Changing a helical minibinder against a PIN domain-containing protein

The target is a PIN domain-containing protein from Planctomycetota, possibly one domain of a longer chain.

Target sequence: MIGIDSMVLVYAGLVPRKSNEKSEDIKELSLRAKLLLHMKRRDTIVLPTTAMAEVLVPVPEEQRGRVVAILSNMFFVASFDKPSAVIAADLWARHKKLPPDLQYKRRHVLKSDAMIIATAKSAGASEFYTHDRNCRALASLVMTAPSLPENDPDDMFLRGDIERGEV

Starting design: MDDDDEDSDEDREELLRYLSEFAPDNDEFYEFLLKRLTDKDVDDILAYFEFLLEFRSDDDDDEIDTFLVEFFRDALEKMARRR

The two are predicted to dock like this:
């Protein structure tokens, strides 16, 4: 079981992106997010409800019900509950133990990310995936926080080999 | 009520067309899955897929990538397991 933040869904192209971002770094992150979801497709992937809310913001209101239905079918959508609150408080309190360059500068961002990480941990995730350096550092206090997987040129998934039936 | 707006058989055929284009030789399996889905499920999947296609055409070619096909095939399979 793994947890993800909202940016994994955004970079994988499952929801709209912000319109003004430049494309070369985004293309690399897009490939890595798609690769993550492919590699973990047989595992349970936890999507915290706070992260779901973030990805729905750019979705037109008339489409949100359909997006929620499909995302809830593909991912384990987990709510912030009482055990999550205990974990989130621990993350908030221990944030000051991180190296200064990894500490959050804005309290509301720290609180939001702590809630997302804690929700994933409480739901049973052993790993948490995010591109954000600060969020990875915070998540590493309570679980393994790997970087997104690197694109392997020898893996033909992104070049159309997915339909070969890997059974 | 919901079938007054769209022909659900047309929606199933359109989804089959998308899936067959990128995963040939699986049409019988996809037809089986699509029969297990409600008209609402089929409408939701098709509408979301077409929404993403419109969004993606801004970035590159109008190509449906293998990730998107895998994602929606997996969505069909998971929704069909609901009863």
């Amino acid at each position: 079981m793994i947890g993800i933040d909202s940016m994994v869904l955004v970079y994988a192209g499952l929801v709209p992106r912000k319109s003004n971002e430049k494309s070369e770094d985004i293309k690399e992150l897009s490939l890595r997010a798609k690769l993550l979801l492919h590699m973990k497709r047989r595992d349970t992937i936890v999507l915290p409800t706070t992260a779901m809310a973030e990805v729905l913001v750019p979705v037109p209101e008339e489409q949100r019900g359909r997006v929620v239905a499909i995302l809830s079918n593909m991912f384990f959508v987990a709510s912030f509950d009482k055990p999550s609150a205990v974990i989130a408080a621990d993350l908030w309190a221990r944030h000051k133990k991180l190296p200064p360059d990894l500490q959050y500068k804005r309290r509301h961002v720290l609180k939001s990310d702590a809630m997302i990480i804690a929700t994933a941990k409480s739901a049973g995730a052993s790993e948490f995936y995010t591109h954000d350096r600060n969020c990875r550092a915070l998540a590493s206090l309570v679980m393994t926080a790997p970087s997104l997987p690197e694109n392997d040129p020898d893996d033909m998934f992104l070049r159309g080999d997915i339909e070969r039936g890997e059974v | 009520m919901d079938d007054d707006d769209e022909d659900s058989d047309e929606d199933r055929e359109e989804l089959l067309r998308y899936l067959s284009e990128f995963a040939p030789d699986n049409d019988e399996f996809y037809e089986f899955l699509l029969k297990r889905l409600t008209d609402k499920d089929v409408d939701d999947i098709l509408a979301y897929f077409e929404f993403l296609l419109e969004f993606r055409s801004d970035d590159d070619d109008d190509e449906i990538d293998t990730f998107l096909v895998e994602f929606f095939r997996d969505a069909l399979e998971k929704m069909a397991r609901r009863r």

The binder rests its third and fourth helices on the target. Its Tyr48, Phe51, Phe67 and Phe71 cover a hydrophobic surface that includes target Leu14, Pro16, Leu37, Ile70 and Met74. Around them, acidic side chains pair with target Lys34, Arg41 and Arg66. All structures and binding outcomes here are computed, not measured. Each round changes binder residues in the working design, the best one so far.

Round 1. The changes are Ile45 to Val, Phe55 to Ile and Arg82 to Lys. The old residues pack on target Ile70, pack on target Pro16 and graze target Asn73, respectively. After these changes, predicted affinity is higher, and the variant becomes the working design. Val45 only brushes Ile70, Ile55 keeps the Pro16 contact, and Lys82 hydrogen-bonds to Asn73. That bond may help, but its share cannot be separated.

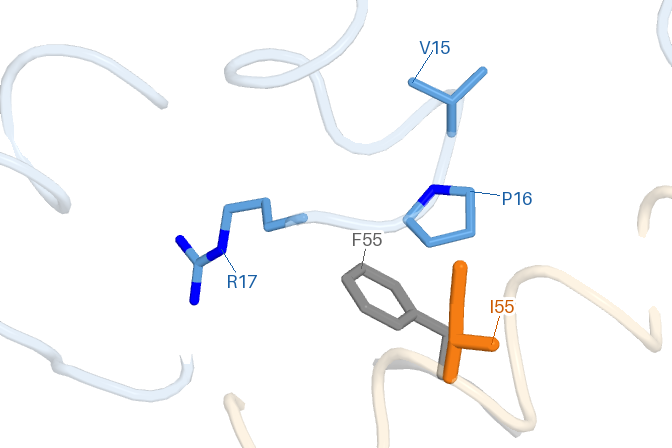
Phe55 to Ile beside target Val15, Pro16 and Arg17, with the old side chain gray, the new one orange and target residues blue. Here and below, any dashes link polar atoms that lie close in one sampled model; the text follows the consensus of the predictions, so the two can differ.

Round 2. Phe22 to Tyr comes with Phe51 to Leu and Phe71 to Met. Phe22 hardly reaches the target, Phe51 lies on target Pro16, Pro60 and Gln63, and Phe71 covers target Leu14, Ile70, Met74 and Phe75. The combination greatly weakens predicted binding and is dropped. Leu51 makes only glancing contacts, Met71 loses Ile70, and binder Glu70 loses its salt bridge to target Arg41. Removing two large rings probably leaves the hydrophobic surface poorly filled.

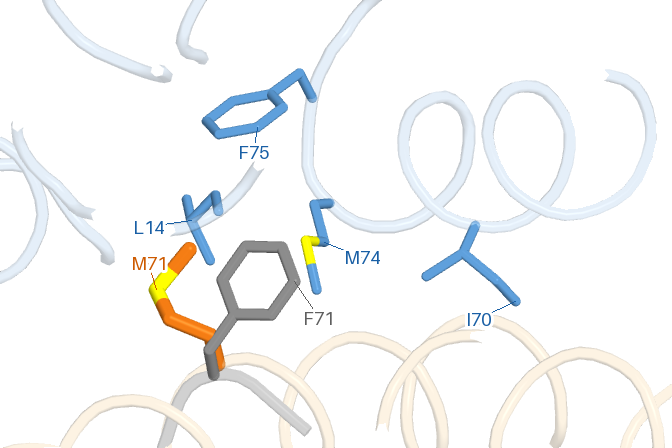
Phe71 to Met among target Leu14, Ile70, Met74 and Phe75.

Round 3. This round tries Asp65 to Asn, Phe67 to His and Lys82 to Arg. Asp65 pairs with target Lys34, Phe67 nestles among target Ala12, Leu14, Lys34 and Leu37, and Lys82 bonds to target Asn73. Predicted affinity goes sharply down, so the working design stays. The variant has no reliable placement. A polar histidine in a greasy pocket is a plausible cause, as is the lost charge beside Lys34.

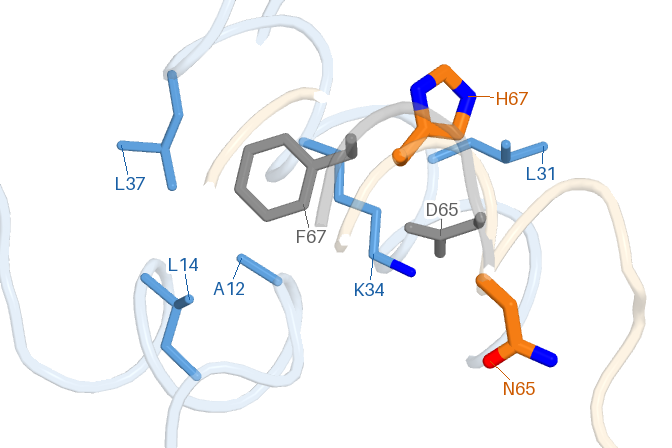
Phe67 to His and Asp65 to Asn near target Ala12, Leu14, Leu31, Lys34 and Leu37.

Round 4. Val45 to Ala joins Glu70 to Met and Phe71 to Met. Val45 brushes target Ile70, Glu70 bonds to target His38 and Arg41, and Phe71 sits on the patch around target Leu14 and Met74. Computed binding is much weaker, and the changes are discarded. How this variant would sit is uncertain. It gives up a salt bridge and a central ring together, and either could matter.

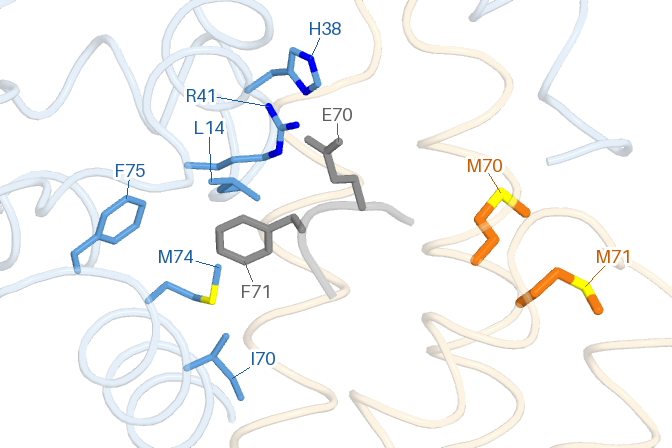
Phe71 to Met and Glu70 to Met, overlaid on the working design's pose, with target Leu14, His38, Arg41, Ile70, Met74 and Phe75.

Round 5. The changes are Ala23 to Arg, Glu63 to Gln and Lys82 to Met. Only Lys82 has a steady contact, its bond to target Asn73. Set against the working design, the variant is about equal in predicted binding and is not kept. Arg23 finds no partner, Gln63 leans on target Arg164, and Met82 grazes Asn73. The bond from position 82 seems dispensable, unless the new contact offsets it.

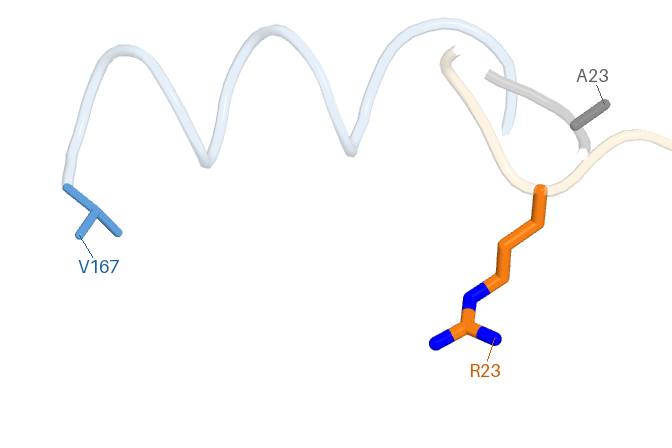
Ala23 to Arg, shown with target Val167.

Round 6. Ala47 to Pro, Glu63 to Lys and Phe67 to Thr are made together. Ala47 rests on target Arg66, Glu63 has no steady partner, and Phe67 fills the pocket by target Leu14 and Leu37. Predicted affinity turns out far lower, and the working design stands. No dependable pose emerges. Threonine is probably too small and polar for the pocket, and proline may also distort the third helix.

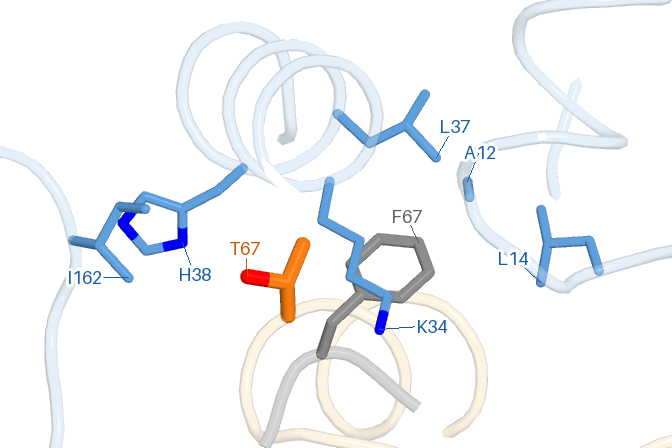
Phe67 to Thr near target Ala12, Leu14, Lys34, Leu37, His38 and Ile162.

Round 7. Next are Arg56 to Thr, Asp59 to Pro and Phe67 to Leu. Arg56 has no steady contact, Asp59 pairs with target Lys22, and Phe67 occupies its pocket. After these changes, predicted affinity is much lower, and none is retained. The binder shifts, and Pro59 loses the salt bridge. Leu67 touches target Lys34 and His38 instead of reaching Ala12, Leu14 and Leu37, while binder Phe71 slides off target Leu14 and Ile70. Hydrophobicity alone may be insufficient at position 67, though the proline complicates that reading.

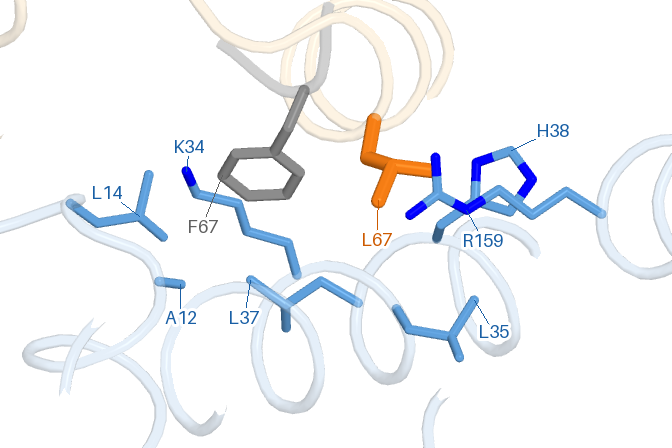
Phe67 to Leu with target Ala12, Leu14, Lys34, Leu35, Leu37, His38 and Arg159.

Round 8. Thr66 to Ser accompanies Ala75 to Leu, both in the fourth helix. Thr66 skims target Arg159, Gly160 and Glu163, while Ala75 touches target Met74 and makes a backbone hydrogen bond to target Asn73. The pair strengthens predicted binding and enters the working design. Ser66 grazes target Phe157, and Leu75 packs on both Ile70 and Met74 of the target. The longer side chain plausibly covers more of this hydrophobic patch, although it is never tested alone.

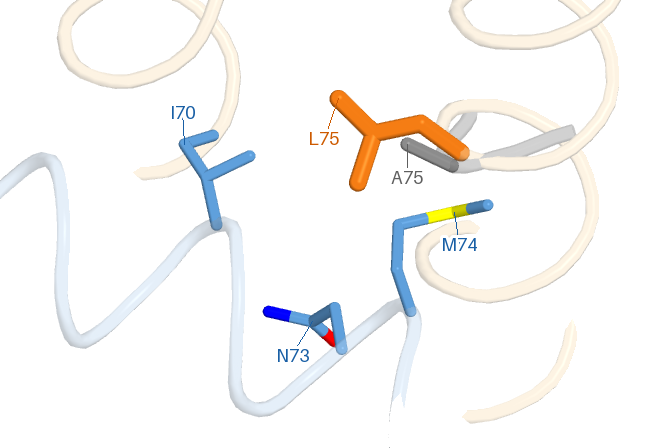
Ala75 to Leu beside target Ile70, Asn73 and Met74.

Round 9. The changes are Phe51 to Trp, Asp60 to Glu and Asp65 to Ser. Phe51 touches target Pro16, Pro60, Gln63 and Val67, Asp60 has no steady partner, and Asp65 pairs with target Lys34. Predicted affinity is essentially flat, so the working design remains. Trp51 trades Pro60 for target Val59, and Glu60 stays free. Ser65 loses the salt bridge, while binder Asp44 gains one with target Arg66. The site apparently has room for a larger ring.

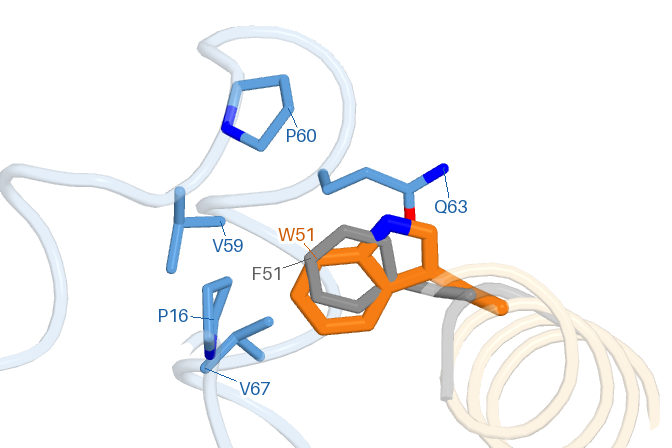
Phe51 to Trp among target Pro16, Val59, Pro60, Gln63 and Val67.

Round 10. This round makes Tyr48 to Arg and Ile55 to Arg. Tyr48 hydrogen-bonds to the backbone of target Leu14 and packs on target Val67 and Ile70, while Ile55 lies on target Pro16. Computed binding is far weaker, and the pair is set aside. The variant cannot be placed with confidence. Both changes bring positive charge to nonpolar contacts on an arginine-bordered surface, which is likely costly.

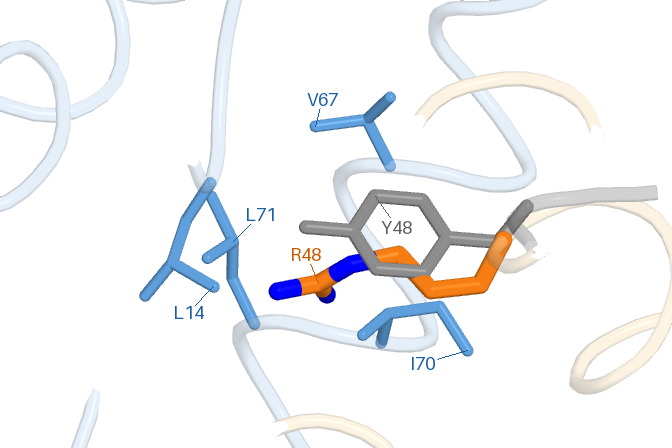
Tyr48 to Arg, overlaid on the working design's pose, with target Leu14, Val67, Ile70 and Leu71.

Round 11. Ala47 to Gly comes with Asp62 to Gly and Arg83 to Gln. Ala47 rests on target Arg66, and the other two have no steady contact. Compared with the working design, the variant is superior in predicted binding and replaces it. Gly47 only grazes Arg66, while Gly62 and Gln83 stay clear of the target. Elsewhere, binder Asp44 packs on Arg66, and binder Ser66 hydrogen-bonds to target Asp161. The changed residues' own contacts do not explain the gain; a more flexible loop might contribute.

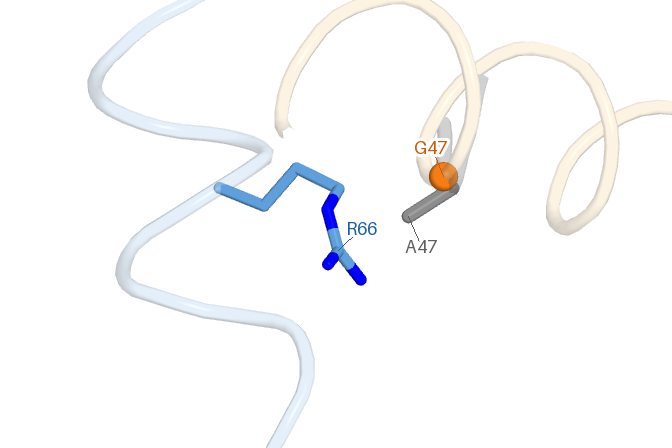
Ala47 to Gly beside target Arg66.

Round 12. The changes are Phe22 to Tyr, Asp43 to Lys and Phe51 to Met. Phe22 has no steady contact, Asp43 pairs with target Arg66, and Phe51 spans target Pro16, Pro60, Gln63 and Val67. Predicted affinity turns out about the same, and nothing is carried forward. Tyr22 remains free, Lys43 hardly touches Arg66, and Met51 keeps only Val67. Neither this salt bridge nor a ring at position 51 appears essential.

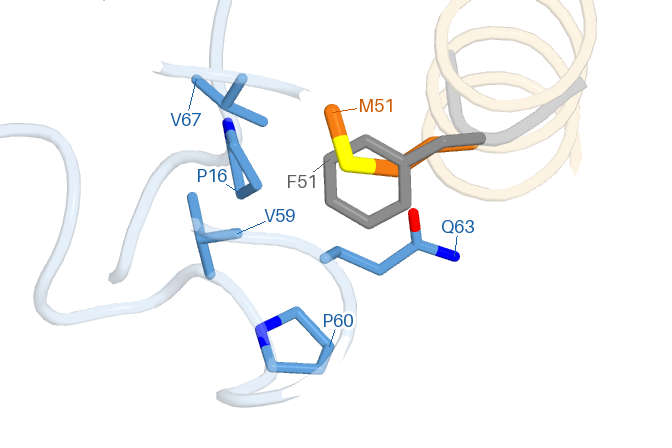
Phe51 to Met near target Pro16, Val59, Pro60, Gln63 and Val67.

Round 13. Asp4 to Thr, at a residue with no steady contact, is paired with Phe51 to Met, again replacing the ring between target Pro16 and Val67. After these changes, predicted affinity is much the same, and the working design stays. Thr4 finds no partner, and Met51 again packs only on Val67. With its companion change off the interface, this is cleaner evidence that methionine is tolerated.

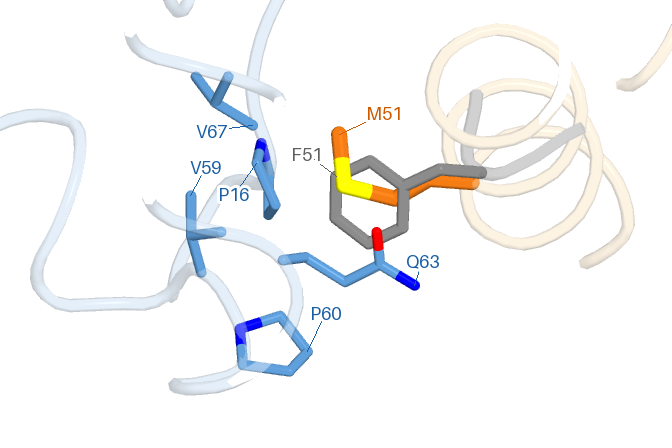
Phe51 to Met with target Pro16, Val59, Pro60, Gln63 and Val67.

Round 14. Ile64 to Leu, Leu68 to Gln and Glu70 to Met come together. Ile64 grazes target Asp161 and Glu166, Leu68 grazes target Leu14, and Glu70 bonds to target His38 and Arg41. The set weakens predicted binding and is dropped. Leu64 loses contact, Gln68 brushes target Gly13, and Met70 packs on target Ile162 and Glu163. Methionine cannot replace glutamate's polar bonds, a likely cost shared with round 4, though glutamine at 68 may also hurt.

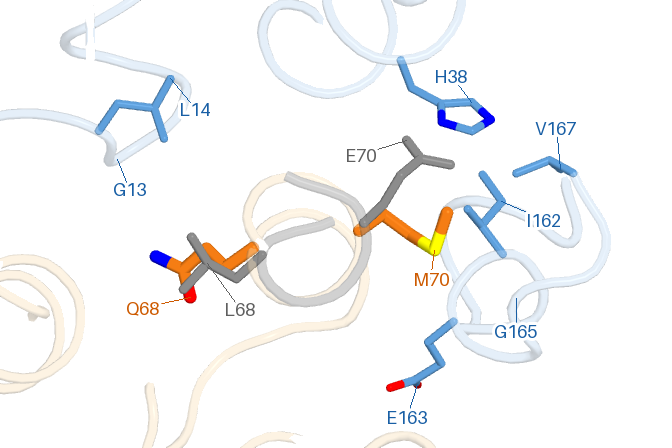
Glu70 to Met and Leu68 to Gln with target Gly13, Leu14, His38, Ile162, Glu163, Gly165 and Val167.

Round 15. Binder Leu37 to Ile and Val42 to Ala, at sites without steady contacts, join Phe51 to Met, which replaces the ring by target Pro16 and Pro60. Predicted affinity stays roughly level, so the variant is not adopted. Ile37 and Ala42 remain off the interface, and Met51 touches target Gln63 and Val67. Binder Ser66 loses its backbone bond to target Asp161, suggesting that this bond matters little.

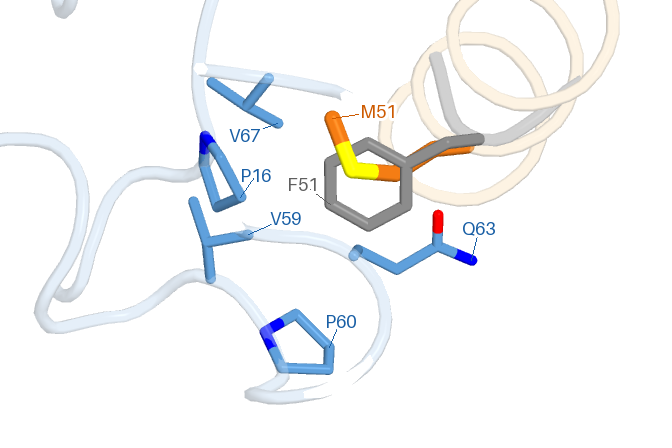
Phe51 to Met beside target Pro16, Val59, Pro60, Gln63 and Val67.

Round 16. The changes are Glu63 to Pro, Leu68 to Ile and Lys82 to Gly. Glu63 lies against the like-charged target Glu166, Leu68 brushes target Leu14, and Lys82 bonds to target Asn73. Computed binding is essentially unaltered, and the working design is retained. Pro63 and Gly82 make no steady contact, and Ile68 still brushes Leu14. Relieved repulsion might balance the lost bond, or both may be minor.

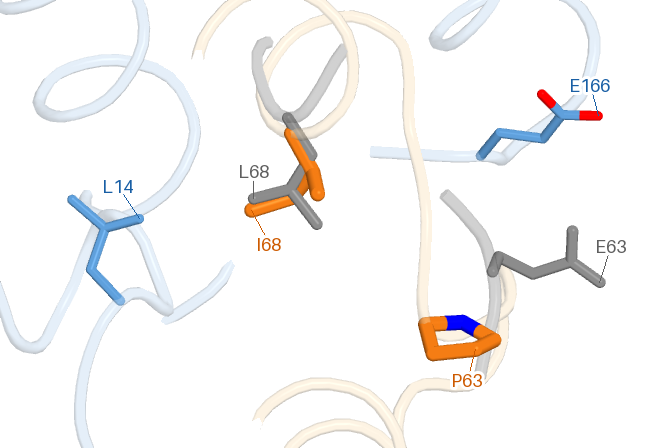
Glu63 to Pro and Leu68 to Ile with target Leu14 and Glu166.

Round 17. Asp44 to Phe, Val45 to Glu and Leu52 to Met alter the third helix. The old residues pack on target Arg66, brush target Ile70 and pack on target Leu14, respectively. Against the working design, the variant is far inferior in predicted binding and is discarded. Its placement is unreliable. Charge beside Ile70 or bulk beside Arg66 could be responsible, but neither is isolated.

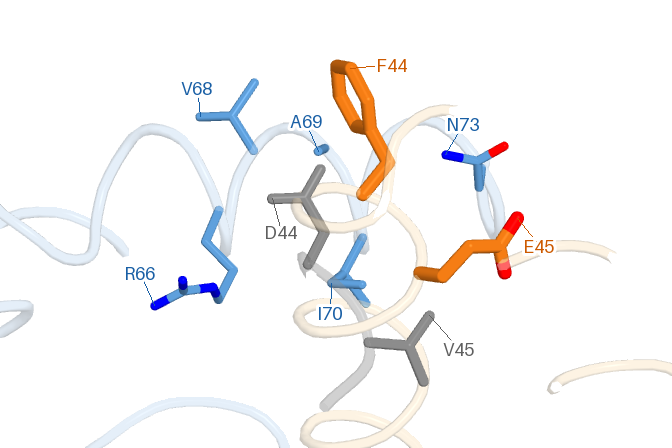
Asp44 to Phe and Val45 to Glu, overlaid on the working design's pose, with target Arg66, Val68, Ala69, Ile70 and Asn73.

The best design overall comes from round 11 and also carries the changes from rounds 1 and 8. It is predicted to bind far better than the start, with a confidently modelled interface.

Final design: MDDDDEDSDEDREELLRYLSEFAPDNDEFYEFLLKRLTDKDVDDVLGYFEFLLEIRSDDDDGEIDSFLVEFFRDLLEKMARKQ

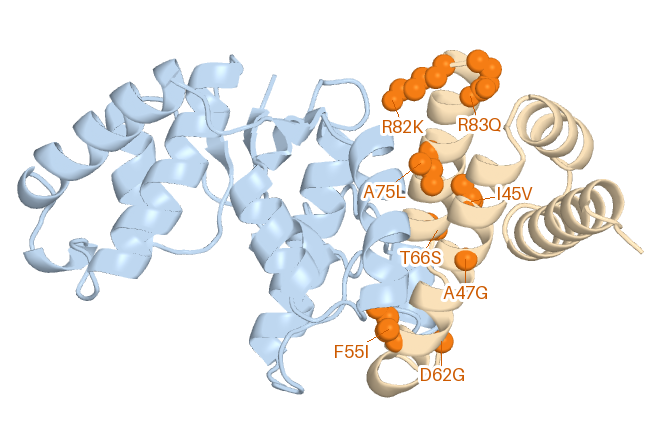
The final complex, with the target pale blue, the binder pale orange and side chains that differ from the start as orange spheres.

The predictions favor a hydrophobic face with an aromatic center: Phe67 in the pocket by target Ala12, Leu14 and Leu37, Phe71 across target Leu14, Ile70 and Met74, and Tyr48 bonding to the target's Leu14 backbone. Every variant replacing one of these fares far worse in predicted binding, though always alongside other changes. Binder Leu52, Ile55 and Leu75 extend this face, and position 51 accepts Phe, Trp or Met.

At the rim, the predictions favor glutamate at binder position 70, facing target His38 and Arg41. The polar contacts from binder positions 43, 65 and 82 appear more negotiable. The things to avoid are shrinking the central rings, putting charge on the hydrophobic face and, more tentatively, placing proline in the third helix.